Student: The target is the N-acetyltransferase GCN5 from Faecalicoccus, or possibly one domain of it: METKRCLLRHWKIEDALRLYDLAKDPDIGPRAGWPPHQSVEESKEIIKNVFNFPETYAIVLKETNEIIGCISLMFQGQANVELHDKEAELGYWIGKAYWGQGIVPEVANSLLTYGFSQLGLTRIFCGYYKENKQSQRVQEKLGFRYQYTIKDKMVLGTKREEIINVLEREQ

The starting design is a 64-residue minibinder: MKRISLTLLYALLQRRRRLRIERFGVKSGKTLFDEAYEDLKEEVKGSENAEEILEEVKNVRFFR

A model of the two together, with the target as the first chain:
């Protein structure tokens, strides 16, 4: 799957060193509810077991041919929210050096279009923690609409409020 | 006996979810999670710190 600036491809175990370099940054994972990676071995296990799903992709910047982040459509049994038939959850993150360039909206729009047109999805959910204004703006740009809030969630030792938005297929 | 990081415990949980999807399919996301979580608890029995972080692993999110 290709966009103006990026290629989306499946993760390979050989990507573990690059994943670790990105995912060790404490400013990335914790904002999204996951701990920083502590070693390349941890990153290998994440590729093998967490990224090993059909619609989970590495975001590759074409200009440099480097992985810069991760994007996924997650299905029932994989997702963080309860899903029904023809529903998915969108998730993503990119390295801090690539923030503020419109990259996530660009790649997410491509994956969402693919999800609706090729996978037959009717609704796609996406969540963010209230303090994560970047993800809020990304979801607004993509046309996601508020659905509900999960209060009092203990995430990495802190209580957080999670906002769940939905994007519906156009009729 | 060996201490396990939260990241590695989360990876094991997702492995259990994936294996159950492959073997049994999915009836409900909640049911699949609960069953995979019980598999995980048995798998890490005897780990020095697993009990301390098993409840926390439930709330680890991969993407936000």
């Amino acid at each position: 799957m290709e966009t103006k600036r990026c290629l989306l491809r499946h993760w390979k175990i050989e990507d573990a060193l690059r994943l670790y370099d990105l995912a060790k940054d404490p400013d990335i994972g914790p904002r999204a509810g996951w701990p920083p990676h502590q070693s390349v071995e941890e990153s290998k296990e994440i590729i093998k077991n967490v990224f090993n799903f059909p619609e989970t992709y590495a975001i590759v910047l074409k200009e440099t041919n480097e992985i810069i982040g991760c994007i996924s459509l997650m299905f029932q049994g994989q997702a963080n929210v309860e899903l029904h038939d023809k529903e998915a959850e969108l998730g993503y993150w990119i390295g801090k050096a690539y923030w503020g360039q419109g990259i996530v909206p660009e790649v997410a729009n491509s994956l969402l279009t693919y999800g609706f047109s090729q996978l037959g999805l009717t609704r796609i959910f996406c969540g963010y923690y209230k303090e994560n204004k970047q993800s809020q703006r990304v979801q607004e740009k993509l046309g996601f609409r508020y659905q509900y809030t999960i209060k009092d969630k203990m995430v990495l030792g802190t209580k957080r409020e999670e906002i769940i938005n939905v994007l519906e297929r156009e009729q | 006996m060996k201490r396990i990081s939260l990241t590695l415990l989360y990876a094991l949980l997702q492995r259990r979810r994936r294996l159950r999807i492959e073997r049994f399919g999915v009836k409900s996301g909640k049911t699949l999670f609960d069953e995979a979580y019980e598999d995980l608890k048995e798998e890490v029995k005897g780990s020095e710190n697993a009990e301390e972080i098993l409840e926390e692993v439930k709330n680890v999110r991969f993407f936000r």

Where do they meet?

Tutor: The binder's first helix lies along the target's Glu42 to Val50, and its middle meets the target loop from Gln76 to Glu82. Its tail reaches the target's Trp34 and strand residues including Trp93 and Glu162. Every structure and binding outcome here is computed, not measured. Each mutant is compared with the baseline, the best design so far.

Student: What happens with Arg17Lys, Ser28Glu and Arg61Glu?

Tutor: Predicted affinity is lower. Lys17 still bonds to the target's Gly77 backbone but loses Ala79. Glu28 replaces a hydrogen bond to the target's Glu82 with like charges. Glu61 gains a salt bridge to the target's Lys153, but sits near Glu162, formerly the arginine's partner. Repulsion may contribute at both spots.

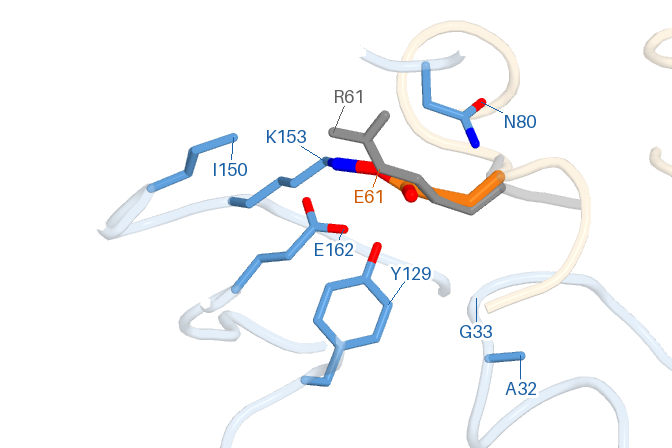
Arg61Glu near the target's Lys153 and Glu162, with the old side chain gray, the new one orange and target residues blue. In every panel, a dashed line is a polar contact in that particular model; some don't hold up in repeat predictions, and the text doesn't count them.

Student: And Arg15Tyr, Ser28Lys and Phe63Lys?

Tutor: The calculation strongly disfavors them and yields no reliable complex. Phe63 normally rests against the target's Cys70, Met74, Tyr92 and Trp93. A charge in such nonpolar surroundings is probably costly, though the other changes could matter too.

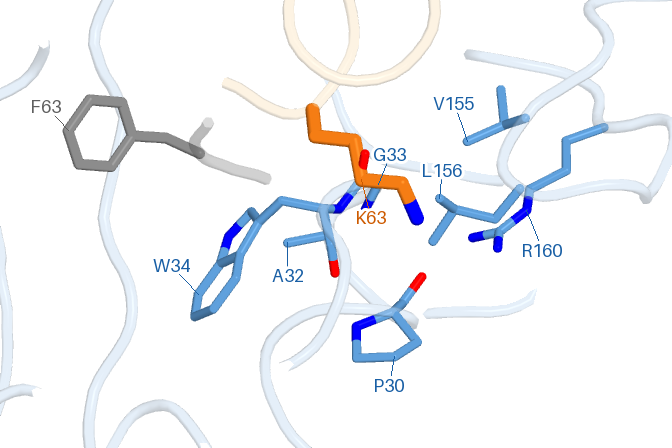
Phe63Lys laid onto the baseline pose, near the target's Ala32, Gly33 and Trp34.

Student: How about Ala11His, Arg17Gln and Arg61Ala?

Tutor: This mutant ranks far lower, and its placement is uncertain. Histidine needs more room than Ala11 beside the target's Glu45. Glutamine may not reach the target backbone that Arg17 bonds to, and alanine cannot reproduce Arg61's side-chain bonds.

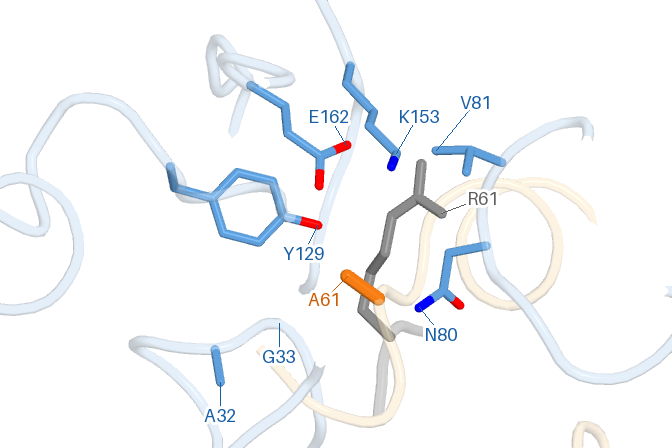
Arg61Ala with the target's Asn80, Tyr129 and Glu162.

Student: What do Lys27Arg, Arg61Gln and Arg64Lys do?

Tutor: They are predicted to impair binding greatly. Arg27 keeps the backbone bond to the target's Gln76, but Gln61 retains only a contact with the target's Asn80. Lys64 preserves salt bridges to the target's Glu89 and Glu162 while leaving Gly127 and Tyr129. Keeping those charge pairs is apparently not enough.

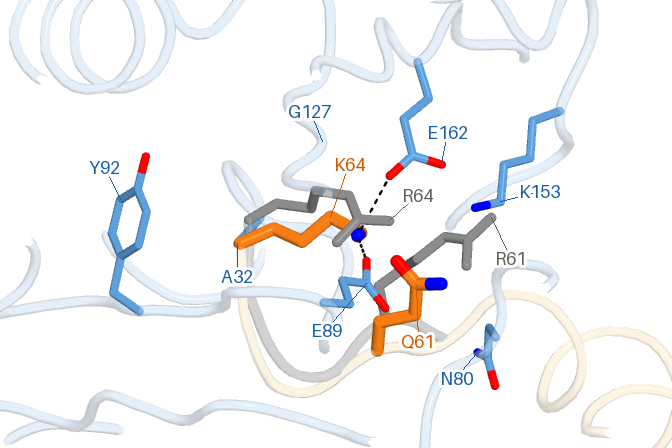
Arg64Lys and Arg61Gln among the target's Asn80, Glu89 and Glu162.

Student: What about Arg18Lys, Gly29Leu and Phe62Tyr?

Tutor: This mutant ranks higher and becomes the baseline. Lys18 trades a hydrogen bond to the target's Asn49 for one to the Asn52 backbone. Leu29 adds a side chain against the target's Val81 and Glu82, where glycine offered only backbone. Tyr62 stays against the target's Val50 and Phe51, adding Trp34 and Ile46 packing and a hydrogen bond to His37. Each could help, but their shares cannot be separated.

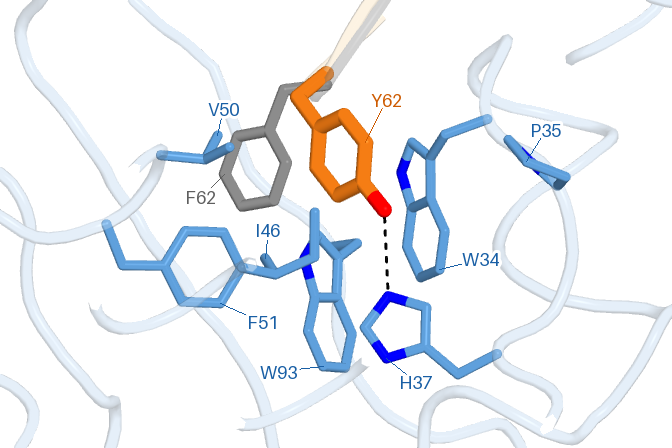
Phe62Tyr among the target's Trp34, His37, Ile46 and Phe51.

Student: How do Leu6Asn, Val60Ala and Arg64Val fare?

Tutor: They score far below the new baseline. Asn6 still meets the target's Pro35, but Ala60 loses Trp34 and Pro35. Val64 only grazes the target and cannot pair with its Glu89 and Glu162. Tyr62 also loses its bond to the target's His37, which suggests a loosened tail.

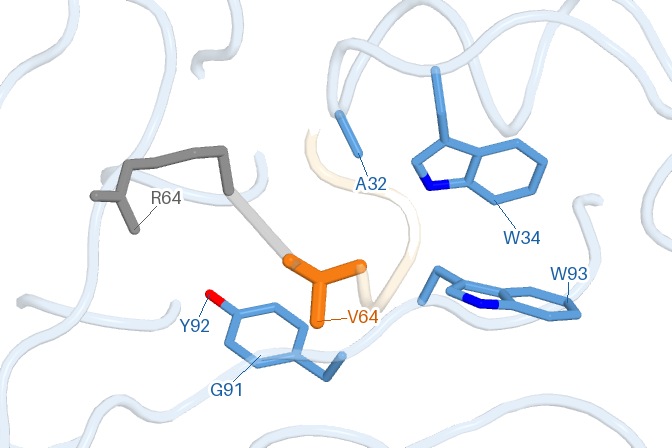
Arg64Val near the target's Ala32, Tyr92 and Trp93, with the old binder laid onto the new pose.

Student: And Gln14Ile, Asn59Val and Phe63Leu?

Tutor: Predicted affinity is much lower, with no dependable binding arrangement. In the baseline, Gln14 touches the target's Val50 and Asn59 its Met154. Leucine keeps position 63 hydrophobic, but may not cover the target's Phe51, Met74 and Trp93 as a flat ring does.

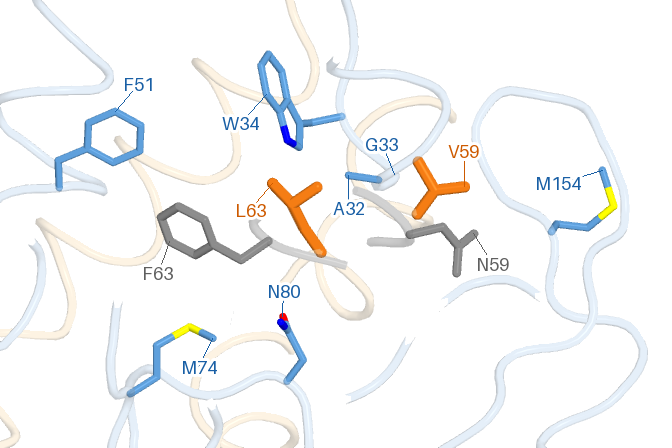
Phe63Leu and Asn59Val laid onto the baseline pose, with the target's Phe51, Met74 and Met154.

Student: What comes of Leu29Arg, Arg61Gln and Arg64Ala?

Tutor: The calculation disfavors them. Arg29 adds hydrogen bonds to the target backbone at Ala79 and Asn80, and Gln61 bonds to the target's Lys153. Ala64, however, gives up the salt bridges to the target's Glu89 and Glu162, a loss that plausibly outweighs those gains.

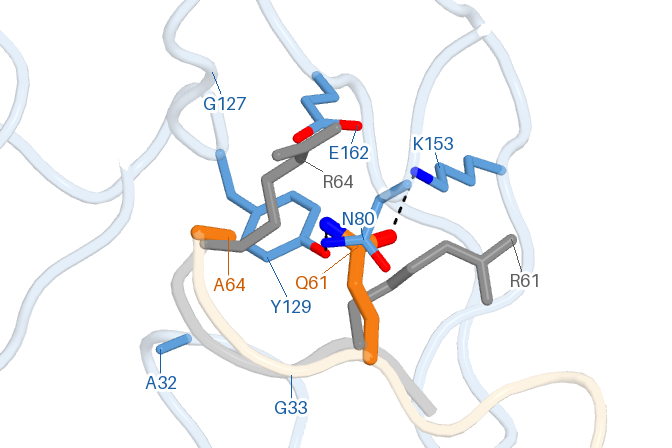
Arg64Ala and Arg61Gln near the target's Tyr129, Lys153 and Glu162.

Student: What of Arg15Pro, Leu32Phe and Arg61Lys?

Tutor: The mutant ranks much lower and cannot be placed with confidence. Proline lacks the backbone hydrogen a helix needs, so it may distort the first helix where Arg15 meets the target's Asn49. Phe32 may also crowd the target's Gly77, while Lys61 keeps a positive charge that previously lay near the target's Lys153.

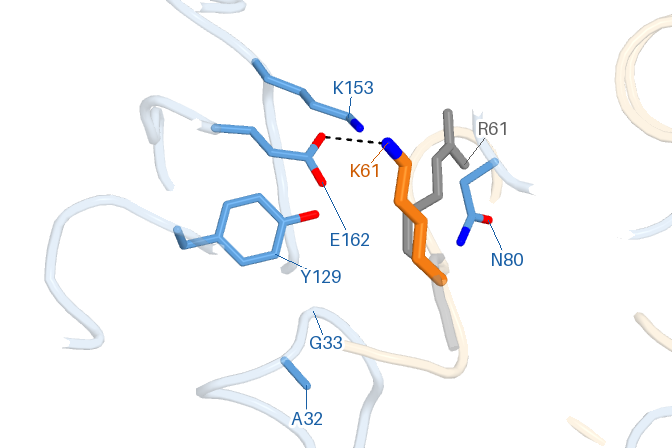
Arg61Lys with the target's Asn80, Lys153 and Glu162.

Student: How about Val26Pro, Thr31Glu and Tyr62Phe?

Tutor: They are strongly disfavored by the calculation, which leaves the complex unresolved. Proline could reshape the binder loop touching the target's Gln76 and Gly77, and Phe62 lacks the hydroxyl for bonding to the target's His37. Thr31 has no lasting target contact to lose.

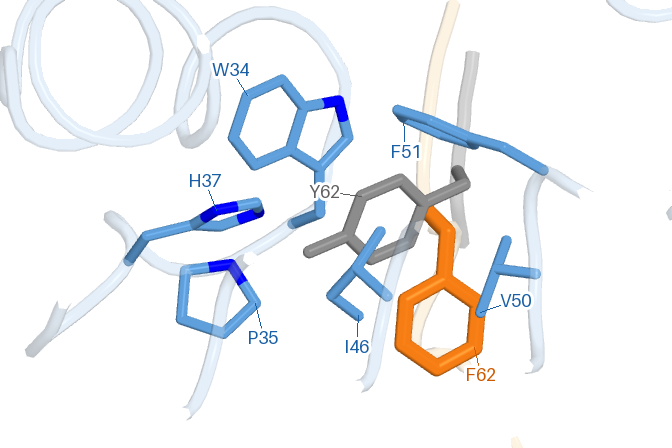
Tyr62Phe beside the target's Trp34, His37 and Val50.

Student: What happens with Ser5Tyr, Leu8Lys and Ile21Leu?

Tutor: They score far below the baseline, without a trustworthy structure. Ser5 normally bonds to the target's Glu42, Leu8 lies against Glu42 and Glu45, and Ile21 against Gly77. Lysine would seem to suit those glutamates, so the old contacts offer no clear explanation.

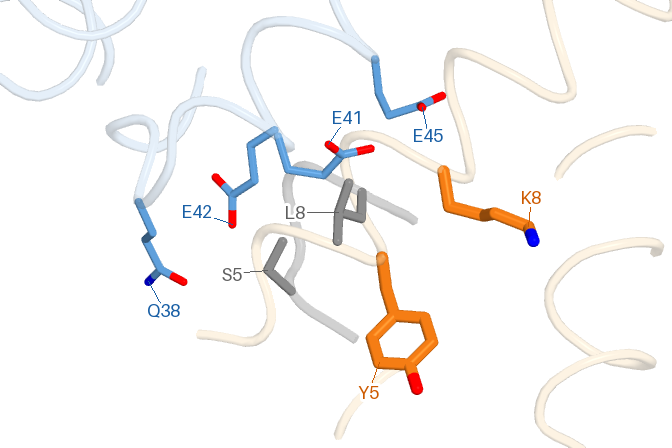
Leu8Lys and Ser5Tyr laid onto the baseline pose, near the target's Glu42 and Glu45.

Student: And Leu6Ala, Ala11Gly and Arg17Asn?

Tutor: These are predicted to impair binding severely, and no convincing complex emerges. All shorten side chains in the first helix. Alanine offers less to the target's Pro35, glycine tends to destabilize helices, and asparagine probably cannot reach the target backbone at Gly77 and Ala79.

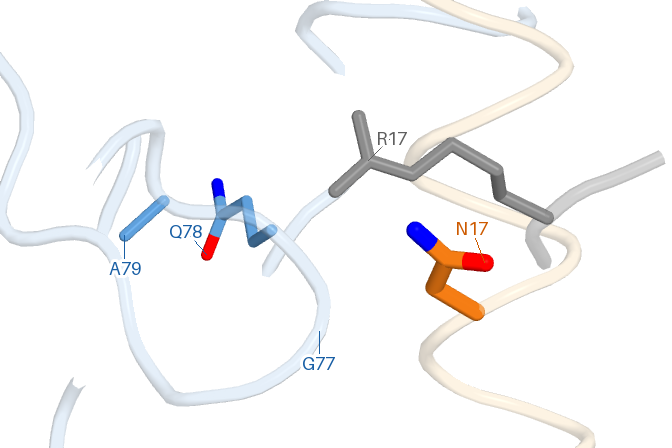
Arg17Asn by the target's Gly77, Gln78 and Ala79.

Student: What do Leu6Trp, Gln14Phe and Ser28Thr do?

Tutor: Predicted affinity is far lower. Trp6 extends from the target's Pro35 to Trp34 and Leu156, and Phe14 from Val50 to Phe53 and Gln78. Thr28, like the serine, hardly engages. Meanwhile the binder's Val26, Asn59 and Val60 lose contacts with the target's Gly77, Met154 and Trp34, respectively, so the added bulk may disturb the fit elsewhere.

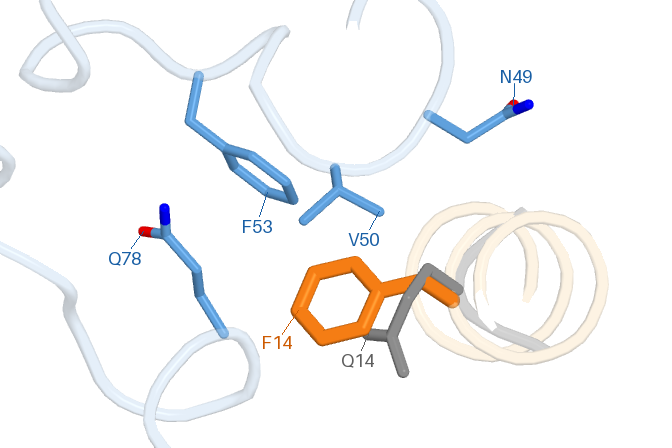
Gln14Phe with the target's Val50, Phe53 and Gln78.

Student: How do Leu8Ile, Tyr37Leu and Arg61Ser fare?

Tutor: They are favored by the calculation and carried into the baseline. Ile8 touches the same target glutamates as leucine, and the binder's position 37 stays without steady contact. Ser61 loses packing against the target's Asn80, but keeps the backbone bond to Gly33 and removes a positive charge near Lys153, which the binder's Asn59 now touches. Reduced repulsion is possible, yet other mutants lacking that charge rank lower, so the cause remains uncertain.

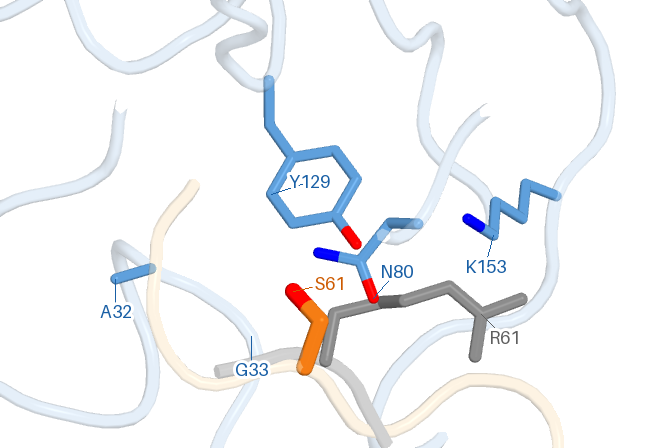
Arg61Ser near the target's Gly33, Asn80 and Lys153.

Student: What about Gln14Met, Glu51Asp and Phe63Gly?

Tutor: This mutant ranks far lower. Met14 leaves the target's Val50, and the binder's position 51 makes no steady contact either way. Gly63 replaces all the ring's packing with a backbone bond to the target's Tyr92. The binder shifts, and its Arg17 loses bonds to the target's Gln78 and Ala79, consistent with Phe63 acting as an anchor.

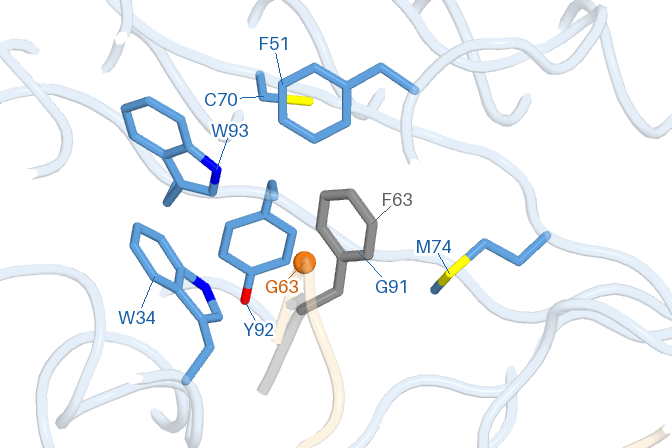
Phe63Gly among the target's Phe51, Met74, Tyr92 and Trp93.

Student: And Val26Leu, Asn59Ala and Arg64Thr?

Tutor: The calculation strongly disfavors them, and the binder's position is unclear. Ala59 lacks the amide for bonding to the target's Met154 backbone, and Thr64 cannot form salt bridges with the target's Glu89 and Glu162. Leu26 might also fit differently against the target's Gln76 and Gly77.

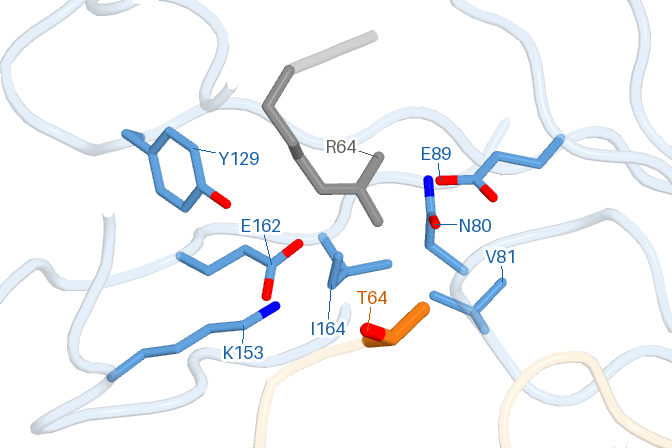
Arg64Thr laid onto the baseline pose, near the target's Glu89, Tyr129 and Glu162.

Student: What comes of Thr7Arg, Lys18Asn and Ser61Gln?

Tutor: They score well below the baseline and give no reliable arrangement. Arginine may be too large where Thr7 meets the target's Glu42 and Ile46, and Asn18 too short to reach its Asn52 and Phe53. Ser61 bonds to the target's Gly33 through backbone alone, so glutamine's effect is hard to judge.

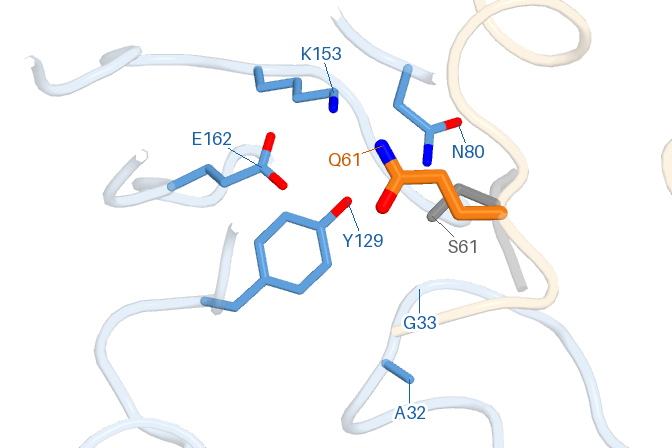
Ser61Gln near the target's Gly33, Asn80 and Lys153.

Student: How about Ser5Thr, Glu56Val and Tyr62Phe?

Tutor: Predicted affinity is much lower. Thr5 keeps the bond to the target's Glu42, and Val56 settles against the target's Leu156, which glutamate only brushed. Phe62 retains the ring's packing but loses the hydrogen bond to the target's His37, and Val26 loses the target's Gly77. The hydroxyl may matter, although it is never changed alone.

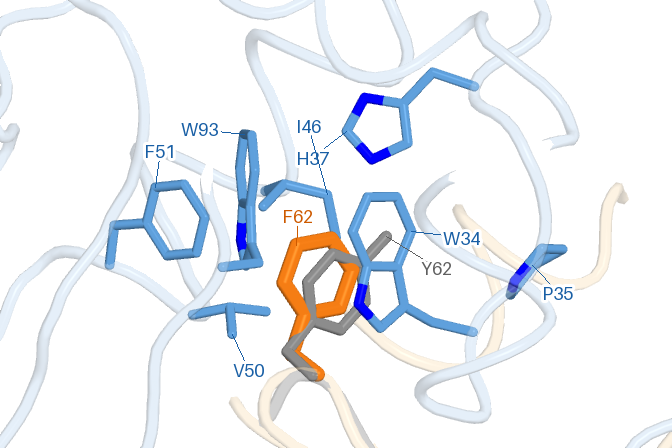
Tyr62Phe among the target's Trp34, His37, Ile46 and Phe51.

Student: Which design ranks highest overall?

Tutor: The one combining Arg18Lys, Gly29Leu and Phe62Tyr with Leu8Ile, Tyr37Leu and Arg61Ser. It scores above the start and has a confidently predicted interface: MKRISLTILYALLQRRRKLRIERFGVKSLKTLFDEALEDLKEEVKGSENAEEILEEVKNVSYFR

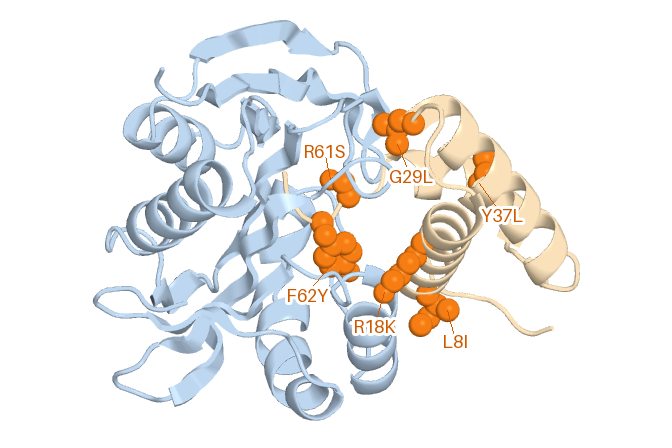
The final complex, with the target pale blue, the binder pale orange and side chains that differ from the start as orange spheres.

Student: So what does this target want from a binder?

Tutor: The predictions favor an aromatic tail ending in arginine. Tyr62 offers a ring to the target's Trp34, Val50 and Phe51 and a hydroxyl to His37. Phe63 covers the nonpolar patch around the target's Met74 and Trp93. Arg64 pairs with the target's Glu89 and Glu162 while lying against Tyr129. Position 61 can be a small serine, with its backbone bonding to the target's Gly33.

Elsewhere, they favor long basic side chains at binder positions 17 and 18, reaching the target backbone around Gly77 and Asn52, and leucine at 29 against the target's Val81. They argue against shrinking or charging Phe63, replacing Arg64, placing acid beside the target's Glu82, and putting proline, glycine or added aromatic bulk in the first helix. Because the changes always come in groups, each preference remains an inference.